# Antibody variants against a transposase zinc-ribbon protein

The target was a transposase zinc-ribbon domain-containing protein from Bacteroidota, possibly a single domain of it. Its site comprised a cysteine-bearing loop, neighboring strands and loops, and a lysine-rich helix near the C-terminus.

Target sequence: MKERFLDQNFRLSHFQTDVWIICPCCLKKATTKVDYEGKHAKLTCLHCGYNKETSTGDLHMAADGYFGAELWLQAPFKDEMFWAFNFEHLLYLESYISANLREHKDRSHYTLLEKLPKFYHLAKNREALLKLIEKLKNKN

Starting antibody Fv: VH: QVQLQESGPGLVKPSQTLSLTCSFSGFSVSSSSLRAGWIRQPSGKGLEWLAHIKNDDFTFYNPSLKSRLTISKDTSKNQVSLKITSVTAADTAVYFCARLILAQLEFYSWGQGTLVTVSS VL: DIQMTQSTSSLSASVGDRVTITCRASQSINERLNWYQQKPGKAVKLLIYWADILYSGVPSRFSGSGSGTDYTLTISSLQQEDFATYFCQQGDDPPLTFGQGTKLEIK

In silico complex, binder last:
């Protein structure tokens, strides 16, 4: 496989409507989803049965934000926090970080990659971040 | 940079309520990132998790002690507090406050601990 | 509740030794295991989280390994400042539980 990153120019908002979270009740994996057209957000935990719903009104935010929920896919990295909304987002970050050739072509808008904290871009962090990502990919 | 310091009564009589405070410096307990809890250690024994609290005041307690525990925060004093009711000699321990990350429930920053002795 | 067992309560070693401390969970904890160092009168320090991830600022002579129910902390070349008590703790299923500790002493 080539180590070249094939940039899809995704914005962070591409990943934000289906977000894996830590259940506030049992601390196991739960999900949040938002339907902007229906102005509705839902939190569901299949482990303990905790669930919650709310109207979004005109607020557009990531699905976890409506519940103040903490992300399932997160881990400290040095003095920073590595995180992703869901598995697709995690894989996108993995593809970027693993590539030896990282090209940012001209874009009509800034992508999530251009807004990432500096530590995501540093070659010295690549191996350690990929180890952390592999652990997150296997988190139950 | 962020410092936690426990404060407690030192000595408490049986049946009374034990009150502990954890003072933060370099960090605001009103922060949306607040995650803090209490762990205790009886002399010569292991560590026992007691409770933790989030920024939104959601709390989680050790079920074996839940009926006697109350964790809370005080934003005006920049403190997180723990109360243990109806104490006995078994509650004699060093009490630690600590910050945690919920992802793996790791306690990454601890105070130095405060000894509480329950004795007549 | 998940019981965490550190079968060795005390271990003697010399500076420069390779030391291994073990921890066993009563059920699989999905690598959600953390290691701590405790010295008298000092704040407890997180060393390793998630079985094998080194916490920021912790010397690289510390490493963790394991899966399922069996986990280890290794110090590759013991230093004078490493004489302390070491605890494991599971973060998989509340209530959060700790091992009883392993005290590492000068031989």
């Amino acid at each position: 496989m080539k180590e070249r990153f094939l940039d899809q120019n995704f914005r962070l908002s591409h990943f934000q409507t289906d977000v894996w979270i830590i259940c506030p009740c049992c601390l196991k994996k739960a999900t949040t989803k938002v339907d902007y057209e229906g102005k509705h957000a839902k939190l569901t935990c299949l482990h303990c049965g905790y669930n919650k719903e709310t109207s979004t009104g005109d607020l557009h935010m990531a699905a976890d934000g409506y519940f103040g929920a903490e992300l399932w896919l997160q881990a400290p990295f040095k003095d920073e926090m590595f995180w992703a909304f869901n598995f697709e987002h995690l894989l996108y970050l993995e593809s970027y970080i693993s590539a030896n050739l990282r090209e940012h072509k001209d874009r009509s808008h800034y992508t999530l990659l251009e807004k990432l904290p500096k530590f995501y871009h540093l070659a010295k962090n690549r191996e350690a971040l990929l180890k952390l990502i592999e652990k997150l990919k296997n988190k139950n | 940079q962020v410092q936690l310091q426990e404060s407690g009564p030192g000595l408490v009589k049986p049946s009374q309520t034990l009150s502990l405070t954890c003072s933060f410096s370099g960090f605001s307990v009103s922060s949306s990132s607040l995650r803090a809890g209490w762990i205790r250690q009886p002399s010569g024994k292991g560590l026992e998790w007691l409770a933790h609290i989030k920024n939104d005041d959601f709390t989680f307690y050790n079920p074996s002690l839940k009926s006697r525990l109350t964790i809370s925060k005080d934003t005006s004093k920049n403190q997180v507090s723990l109360k243990i009711t109806s104490v006995t000699a078994a509650d004699t321990a060093v009490y630690f406050c600590a910050r945690l990350i919920l992802a793996q429930l790791e306690f990454y920053s601890w105070g130095q601990g405060t000894l509480v002795t329950v004795s007549s | 509740d998940i019981q965490m067992t550190q079968s060795t309560s005390s271990l003697s070693a010399s500076v420069g030794d390779r030391v291994t401390i073990t921890c066993r969970a009563s059920q699989s904890i999905n690598e959600r295991l953390n290691w701590y160092q405790q010295k008298p009168g000092k704040a407890v320090k997180l060393l390793i989280y998630w079985a094998d991830i080194l916490y920021s600022g912790v010397p690289s002579r510390f490493s963790g390994s394991g899966s399922g129910t069996d986990y280890t902390l290794t110090i590759s070349s013991l230093q004078q400042e490493d004489f302390a008590t070491y605890f494991c703790q599971q973060g998989d299923d509340p209530p959060l539980t700790f091992g009883q500790g392993t005290k590492l002493e000068i031989k």

All structures were predicted and all outcomes computed from their interfaces, with nothing measured. Antibody residues are marked heavy or light and numbered sequentially along each chain. Each mutant was built on, and compared with, the baseline, meaning the best design up to that point.

## Heavy CDR-H2 and the cysteine loop

The first mutation was heavy Phe58 to Met, replacing a ring that rested on target Pro24 and Cys25. It was predicted to be neutral for binding, so the starting design remained the baseline. Methionine kept only the Pro24 contact, suggesting that the one with Cys25 mattered little.

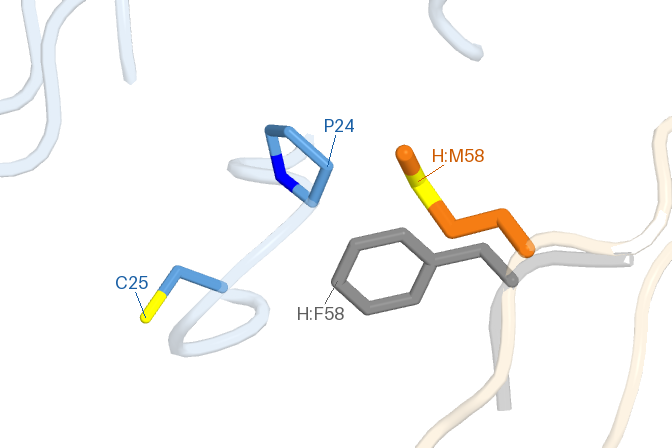
Heavy Phe58 to Met beside target Pro24 and Cys25, with the old side chain gray, the new one orange and target residues blue. Each close-up shows one of several predicted models, with close polar atoms joined by dashes; the text follows the consensus of the predictions, so the two can differ.

Heavy Phe60 to His changed a residue that only grazed target Cys25. Predicted affinity increased, and this mutant became the baseline. Histidine hydrogen-bonded to the backbone of target Pro24 and lay against Leu27, which lost its contact with light Pro94. The gain probably came from a ring that could both pack and form a hydrogen bond.

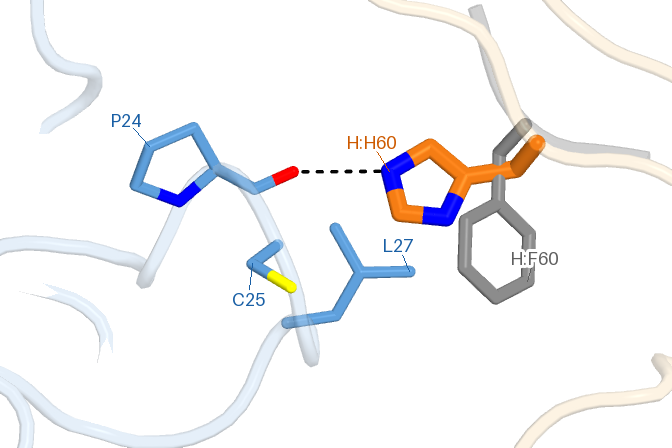
Heavy Phe60 to His, with target Pro24, Cys25 and Leu27.

## CDR-H3 and the light chain around target Trp72 to Pro76

Heavy Ala103 to Phe was paired with light Tyr49 to Trp. The alanine had touched target Gln74 and made a backbone hydrogen bond to Lys139; the tyrosine, a framework residue, had packed against target Pro76 and bonded to its backbone. The modeled complex suggested far looser binding, and the pair was dropped. Both hydrogen bonds disappeared, as did packing between light Ser56 and target Lys78, although phenylalanine met target Gln74, Leu136 and Lys139 and tryptophan met Ala75, Pro76 and Leu132. The larger rings may have crowded the interface, but neither could be blamed alone.

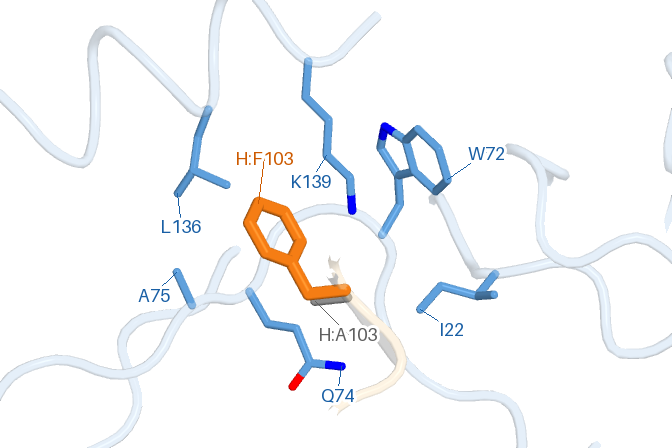
Heavy Ala103 to Phe among target residues including Gln74, Leu136 and Lys139.

Light Tyr49 to Leu altered the same Pro76 contact, this time alongside light Asp93 to Asn, at a salt bridge with target Lys28. The pair was predicted to be neutral and was not kept. Leucine still lay on Pro76 without the hydrogen bond, asparagine scarcely reached Lys28, and heavy Ile101 lost target Pro76 and Met81. The contacts did not explain why these losses cost so little.

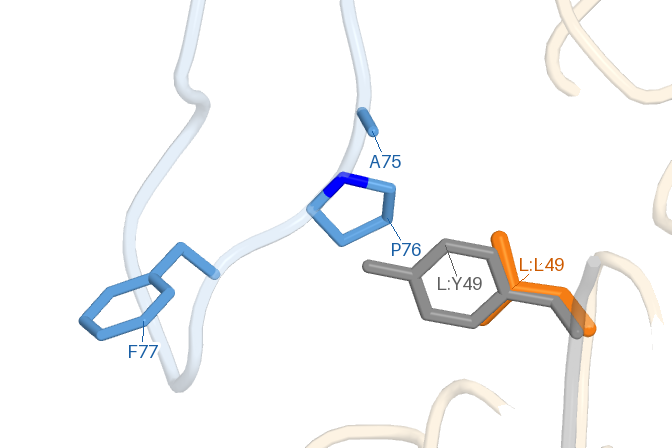
Light Tyr49 to Leu, with target Ala75, Pro76 and Phe77.

Light Arg32 to Lys exchanged a residue that leaned on target Trp72 in the baseline. Computed affinity was maintained, and arginine stayed. Lysine only brushed target Trp72 and Asn140, so the original packing probably contributed little.

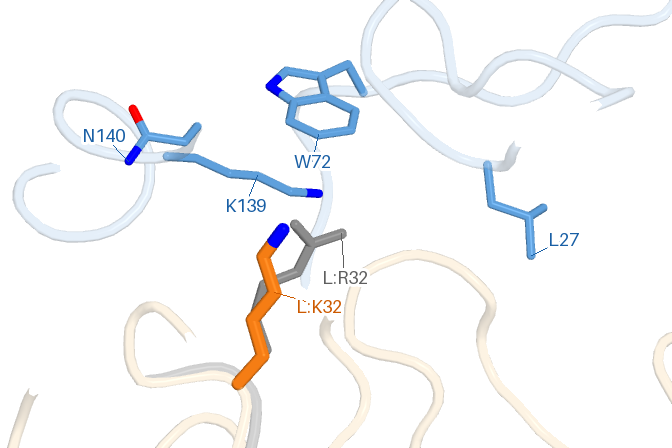
Light Arg32 to Lys near target Trp72, Lys139 and Asn140.

The next mutant combined heavy Ile101 to Arg with light Arg32 to Ile. The heavy residue had contacted target Pro76 and Met81, and the light residue Trp72. The model suggested no real change in binding, and the baseline stood. Heavy Arg101 retained Pro76, perhaps through its aliphatic stem, while light Ile32 made no lasting target contact.

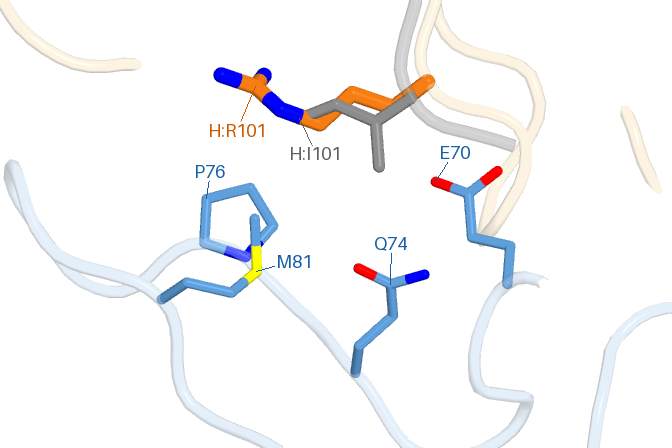
Heavy Ile101 to Arg, with target Glu70, Gln74, Pro76 and Met81.

## The lysine-rich helix and the edge of CDR-H3

Light Asp52 to Tyr replaced a residue with a salt bridge to target Lys135 and a backbone hydrogen bond to Lys131. The mutation was predicted to be detrimental to binding and was discarded. Tyrosine packed against Lys135 but made neither polar interaction. An acid appeared to suit these lysines better than an uncharged ring.

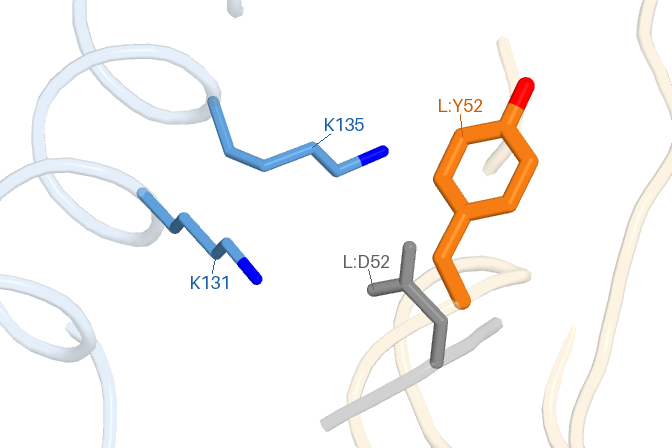
Light Asp52 to Tyr beside target Lys131 and Lys135.

Heavy Glu106 to Leu changed a CDR-H3 residue in marginal contact with target Pro76. Predicted affinity rose, making this the new baseline. Leucine itself had no steady target contact, but its neighbors changed theirs: heavy Leu102 gained target Ile22 and Leu27, heavy Gln104 bonded to the backbone of target Gln74, and heavy Leu105 left Leu27. The benefit was probably indirect, through a better-seated loop or the removal of a poorly placed charge.

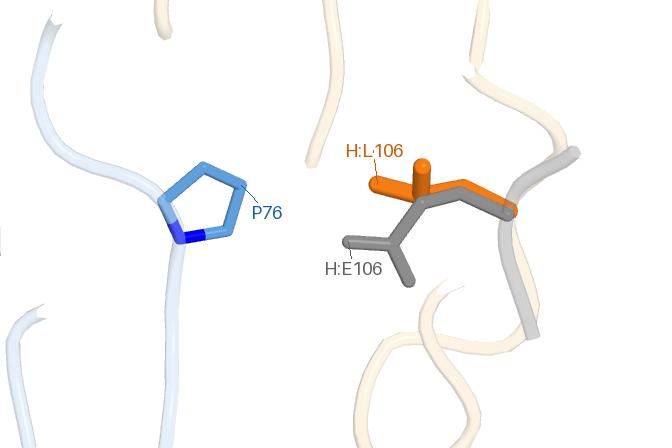
Heavy Glu106 to Leu, with target Pro76.

Light Ile53 to Tyr enlarged a side chain resting on target Lys135. The modeled complex indicated looser binding, so isoleucine was retained. Tyrosine packed against target Lys131, Leu132 and Lys135 and bonded to the backbones of Ala128 and Leu132. However, heavy Ile101 lost target Met81, and heavy Leu102 lost Ile22 and Leu27. Extra contact on the helix may have come at the expense of CDR-H3's fit.

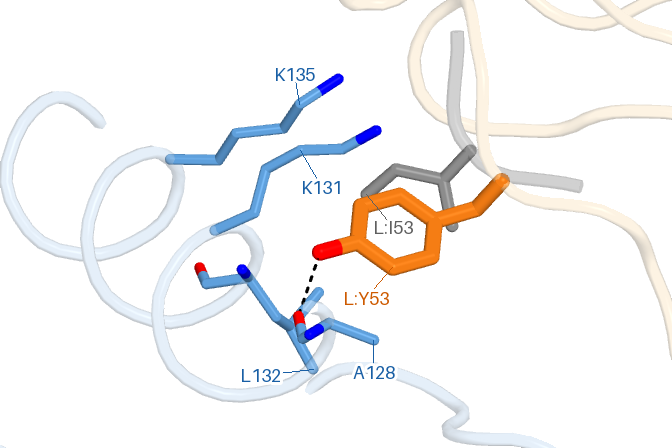
Light Ile53 to Tyr, with target Ala128, Lys131, Leu132 and Lys135.

## The two flanks: target loops and C-terminal helix

Heavy Asp56 to Tyr came with light Pro94 to Trp. The aspartate had just reached target Gly68, and the proline sat against target Leu27 in this baseline. Together they were predicted to harm binding, and neither was kept. Tyrosine packed against Gly68 and tryptophan against Leu27, so the contacts offered no clear explanation, though excess bulk at either position was possible.

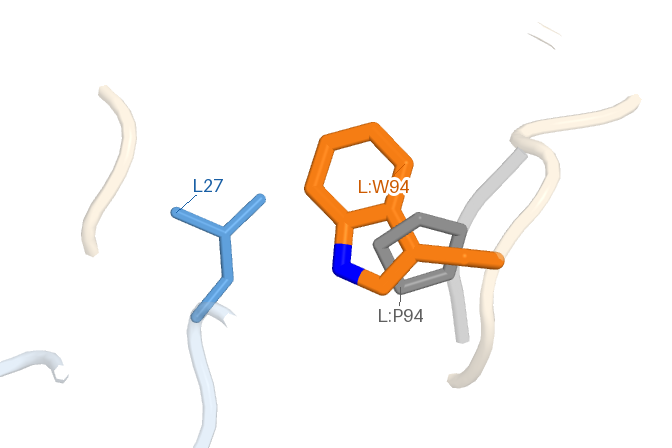
Light Pro94 to Trp beside target Leu27.

Light Glu31 to Tyr was combined with light Trp50 to Tyr. The glutamate had formed a salt bridge with target Lys135, while the tryptophan had covered Lys135, Leu136 and Lys139 and made a backbone hydrogen bond to Lys135. Computed affinity decreased, and the baseline was unchanged. Light Tyr31 hardly touched Lys135; light Tyr50 kept the backbone bond but covered target Leu132 and Lys135. Light Asn30 gained a bond to the backbone of target Asn138, while light Asp52 lost its bond to Lys131. The missing salt bridge, the smaller ring or both could have been responsible.

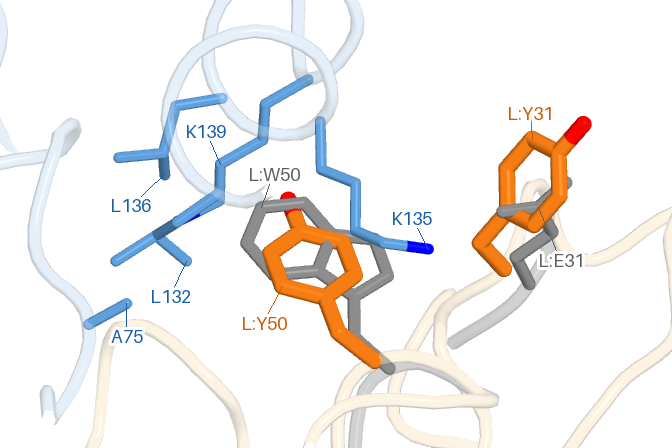
Light Trp50 to Tyr and Glu31 to Tyr, with target Leu132, Lys135, Leu136 and Lys139.

Heavy Phe58 to His replaced a ring that by then contacted only target Pro24. Modeling suggested essentially unchanged binding, and phenylalanine stayed. Histidine held the same contact, as methionine had, so this position seemed to accept varied side chains of roughly that size.

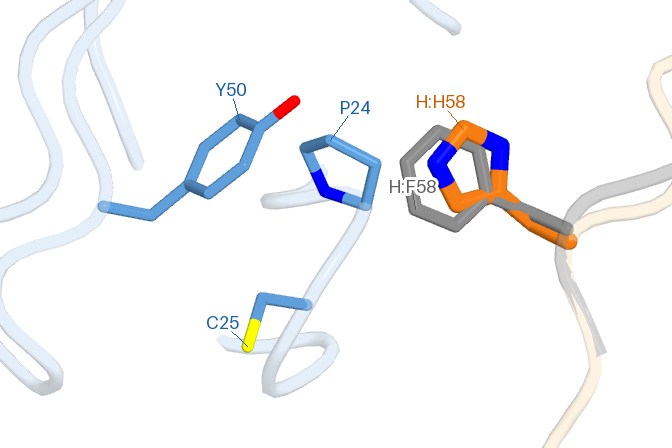
Heavy Phe58 to His, with target Pro24, Cys25 and Tyr50.

## Light-chain contacts with target Pro76, Lys139 and Leu27

Light Arg32 to Trp was paired with light Tyr49 to Ile. The arginine now lay near the like charge of target Lys139, and the tyrosine still packed against and hydrogen-bonded to Pro76. The pair was predicted to be detrimental and was set aside. Tryptophan rested on Lys139, isoleucine touched Pro76 without the bond, and heavy Ile101 lost target Met81. Since the mutant with light Leu49 had tolerated those same losses, isoleucine's branching near the backbone or tryptophan's bulk may have mattered more.

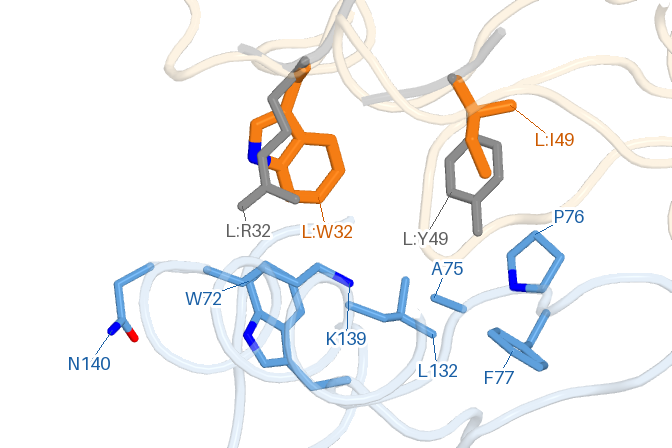
Light Tyr49 to Ile and Arg32 to Trp among target residues including Trp72, Pro76 and Lys139.

Light Pro94 to Leu changed a contact with target Leu27. Predicted affinity held level, and proline was retained. Leucine also packed against Leu27. Elsewhere, light Trp50 gained target Ala75 and light Arg32 no longer sat close to Lys139, while heavy Ile101 lost Met81 and heavy Leu102 lost Ile22. These shifts may have offset one another.

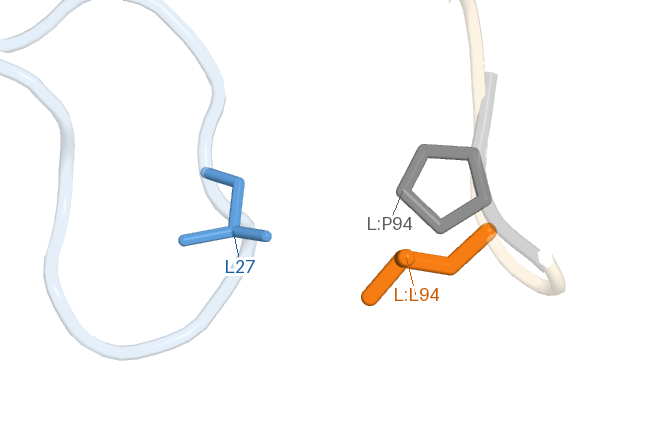
Light Pro94 to Leu beside target Leu27.

## Heavy CDR-H2 and the loop at target Gly68

Heavy Lys54 to Asp and heavy Asp56 to Gln replaced two residues that each skimmed target Gly68. The modeled complex suggested tighter binding, and both were carried forward. Heavy Asp54 only grazed target Pro24, but heavy Gln56 bonded to the backbone of target Phe67. Heavy Asn55 also gained a bond to the backbone of Gly68, and heavy Phe58 added target Cys25 and Tyr50. Amides pairing with the target's backbone plausibly helped, although neither mutation was tested alone.

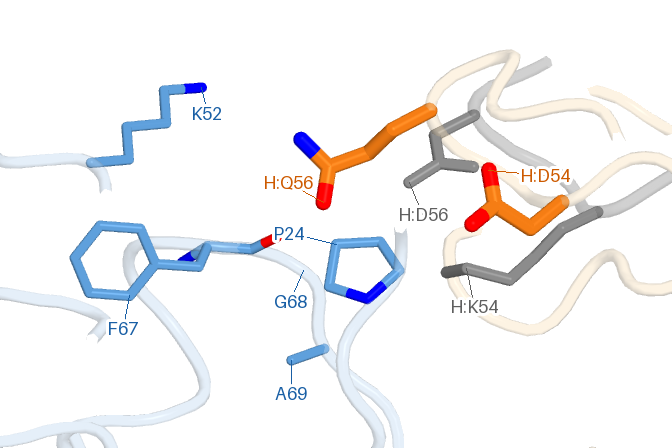
Heavy Asp56 to Gln and Lys54 to Asp, with target Pro24, Phe67 and Gly68.

## The whole interface

The best design carried four heavy-chain mutations: Lys54 to Asp, Asp56 to Gln, Phe60 to His and Glu106 to Leu. It was predicted to bind far better than the start, and its interface was modeled with confidence.

Final antibody Fv: VH: QVQLQESGPGLVKPSQTLSLTCSFSGFSVSSSSLRAGWIRQPSGKGLEWLAHIDNQDFTHYNPSLKSRLTISKDTSKNQVSLKITSVTAADTAVYFCARLILAQLLFYSWGQGTLVTVSS VL: DIQMTQSTSSLSASVGDRVTITCRASQSINERLNWYQQKPGKAVKLLIYWADILYSGVPSRFSGSGSGTDYTLTISSLQQEDFATYFCQQGDDPPLTFGQGTKLEIK

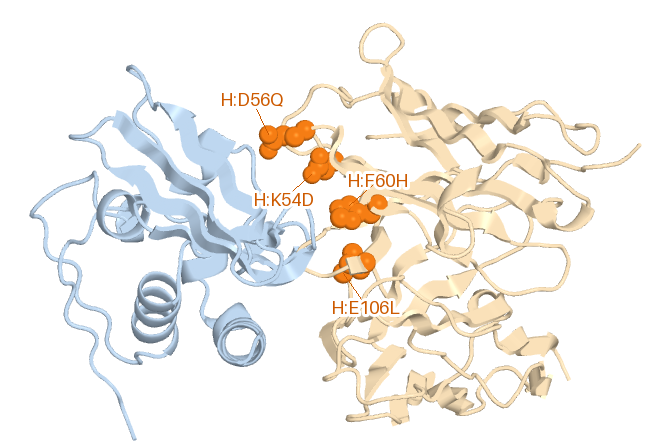
The final complex, with the target pale blue, the antibody pale orange and side chains that differ from the start as orange spheres.

In CDR-H2, the predictions favored polar side chains able to reach the target's backbone: heavy His60 at Pro24, and heavy Asn55 and Gln56, in the company of Asp54, at Gly68 and Phe67. Heavy position 58 accepted Phe, Met or His. In CDR-H3, the favored design placed heavy Ile101 on target Pro76 and Met81 and heavy Leu102 on Ile22 and Leu27, with a small residue at heavy 103 and leucine rather than glutamate at heavy 106. The salt bridge from heavy Arg35 to target Glu70 was present in both the starting and final designs but was never tested.

On the target's lysine-rich helix, the predictions favored the existing light-chain arrangement: acidic Asp52, compact Ile53 and, on the evidence of a paired mutant, acidic Glu31 with the broad ring of Trp50. Light positions 32, 49, 93 and 94 and heavy 101 tolerated some substitutions without gain.

Above all, the predictions argued against introducing large aromatic residues at the positions tried. Every mutant with a new Phe, Tyr or Trp fared worse, even when it gained local contacts, although most of those mutations came in pairs and could not be judged individually.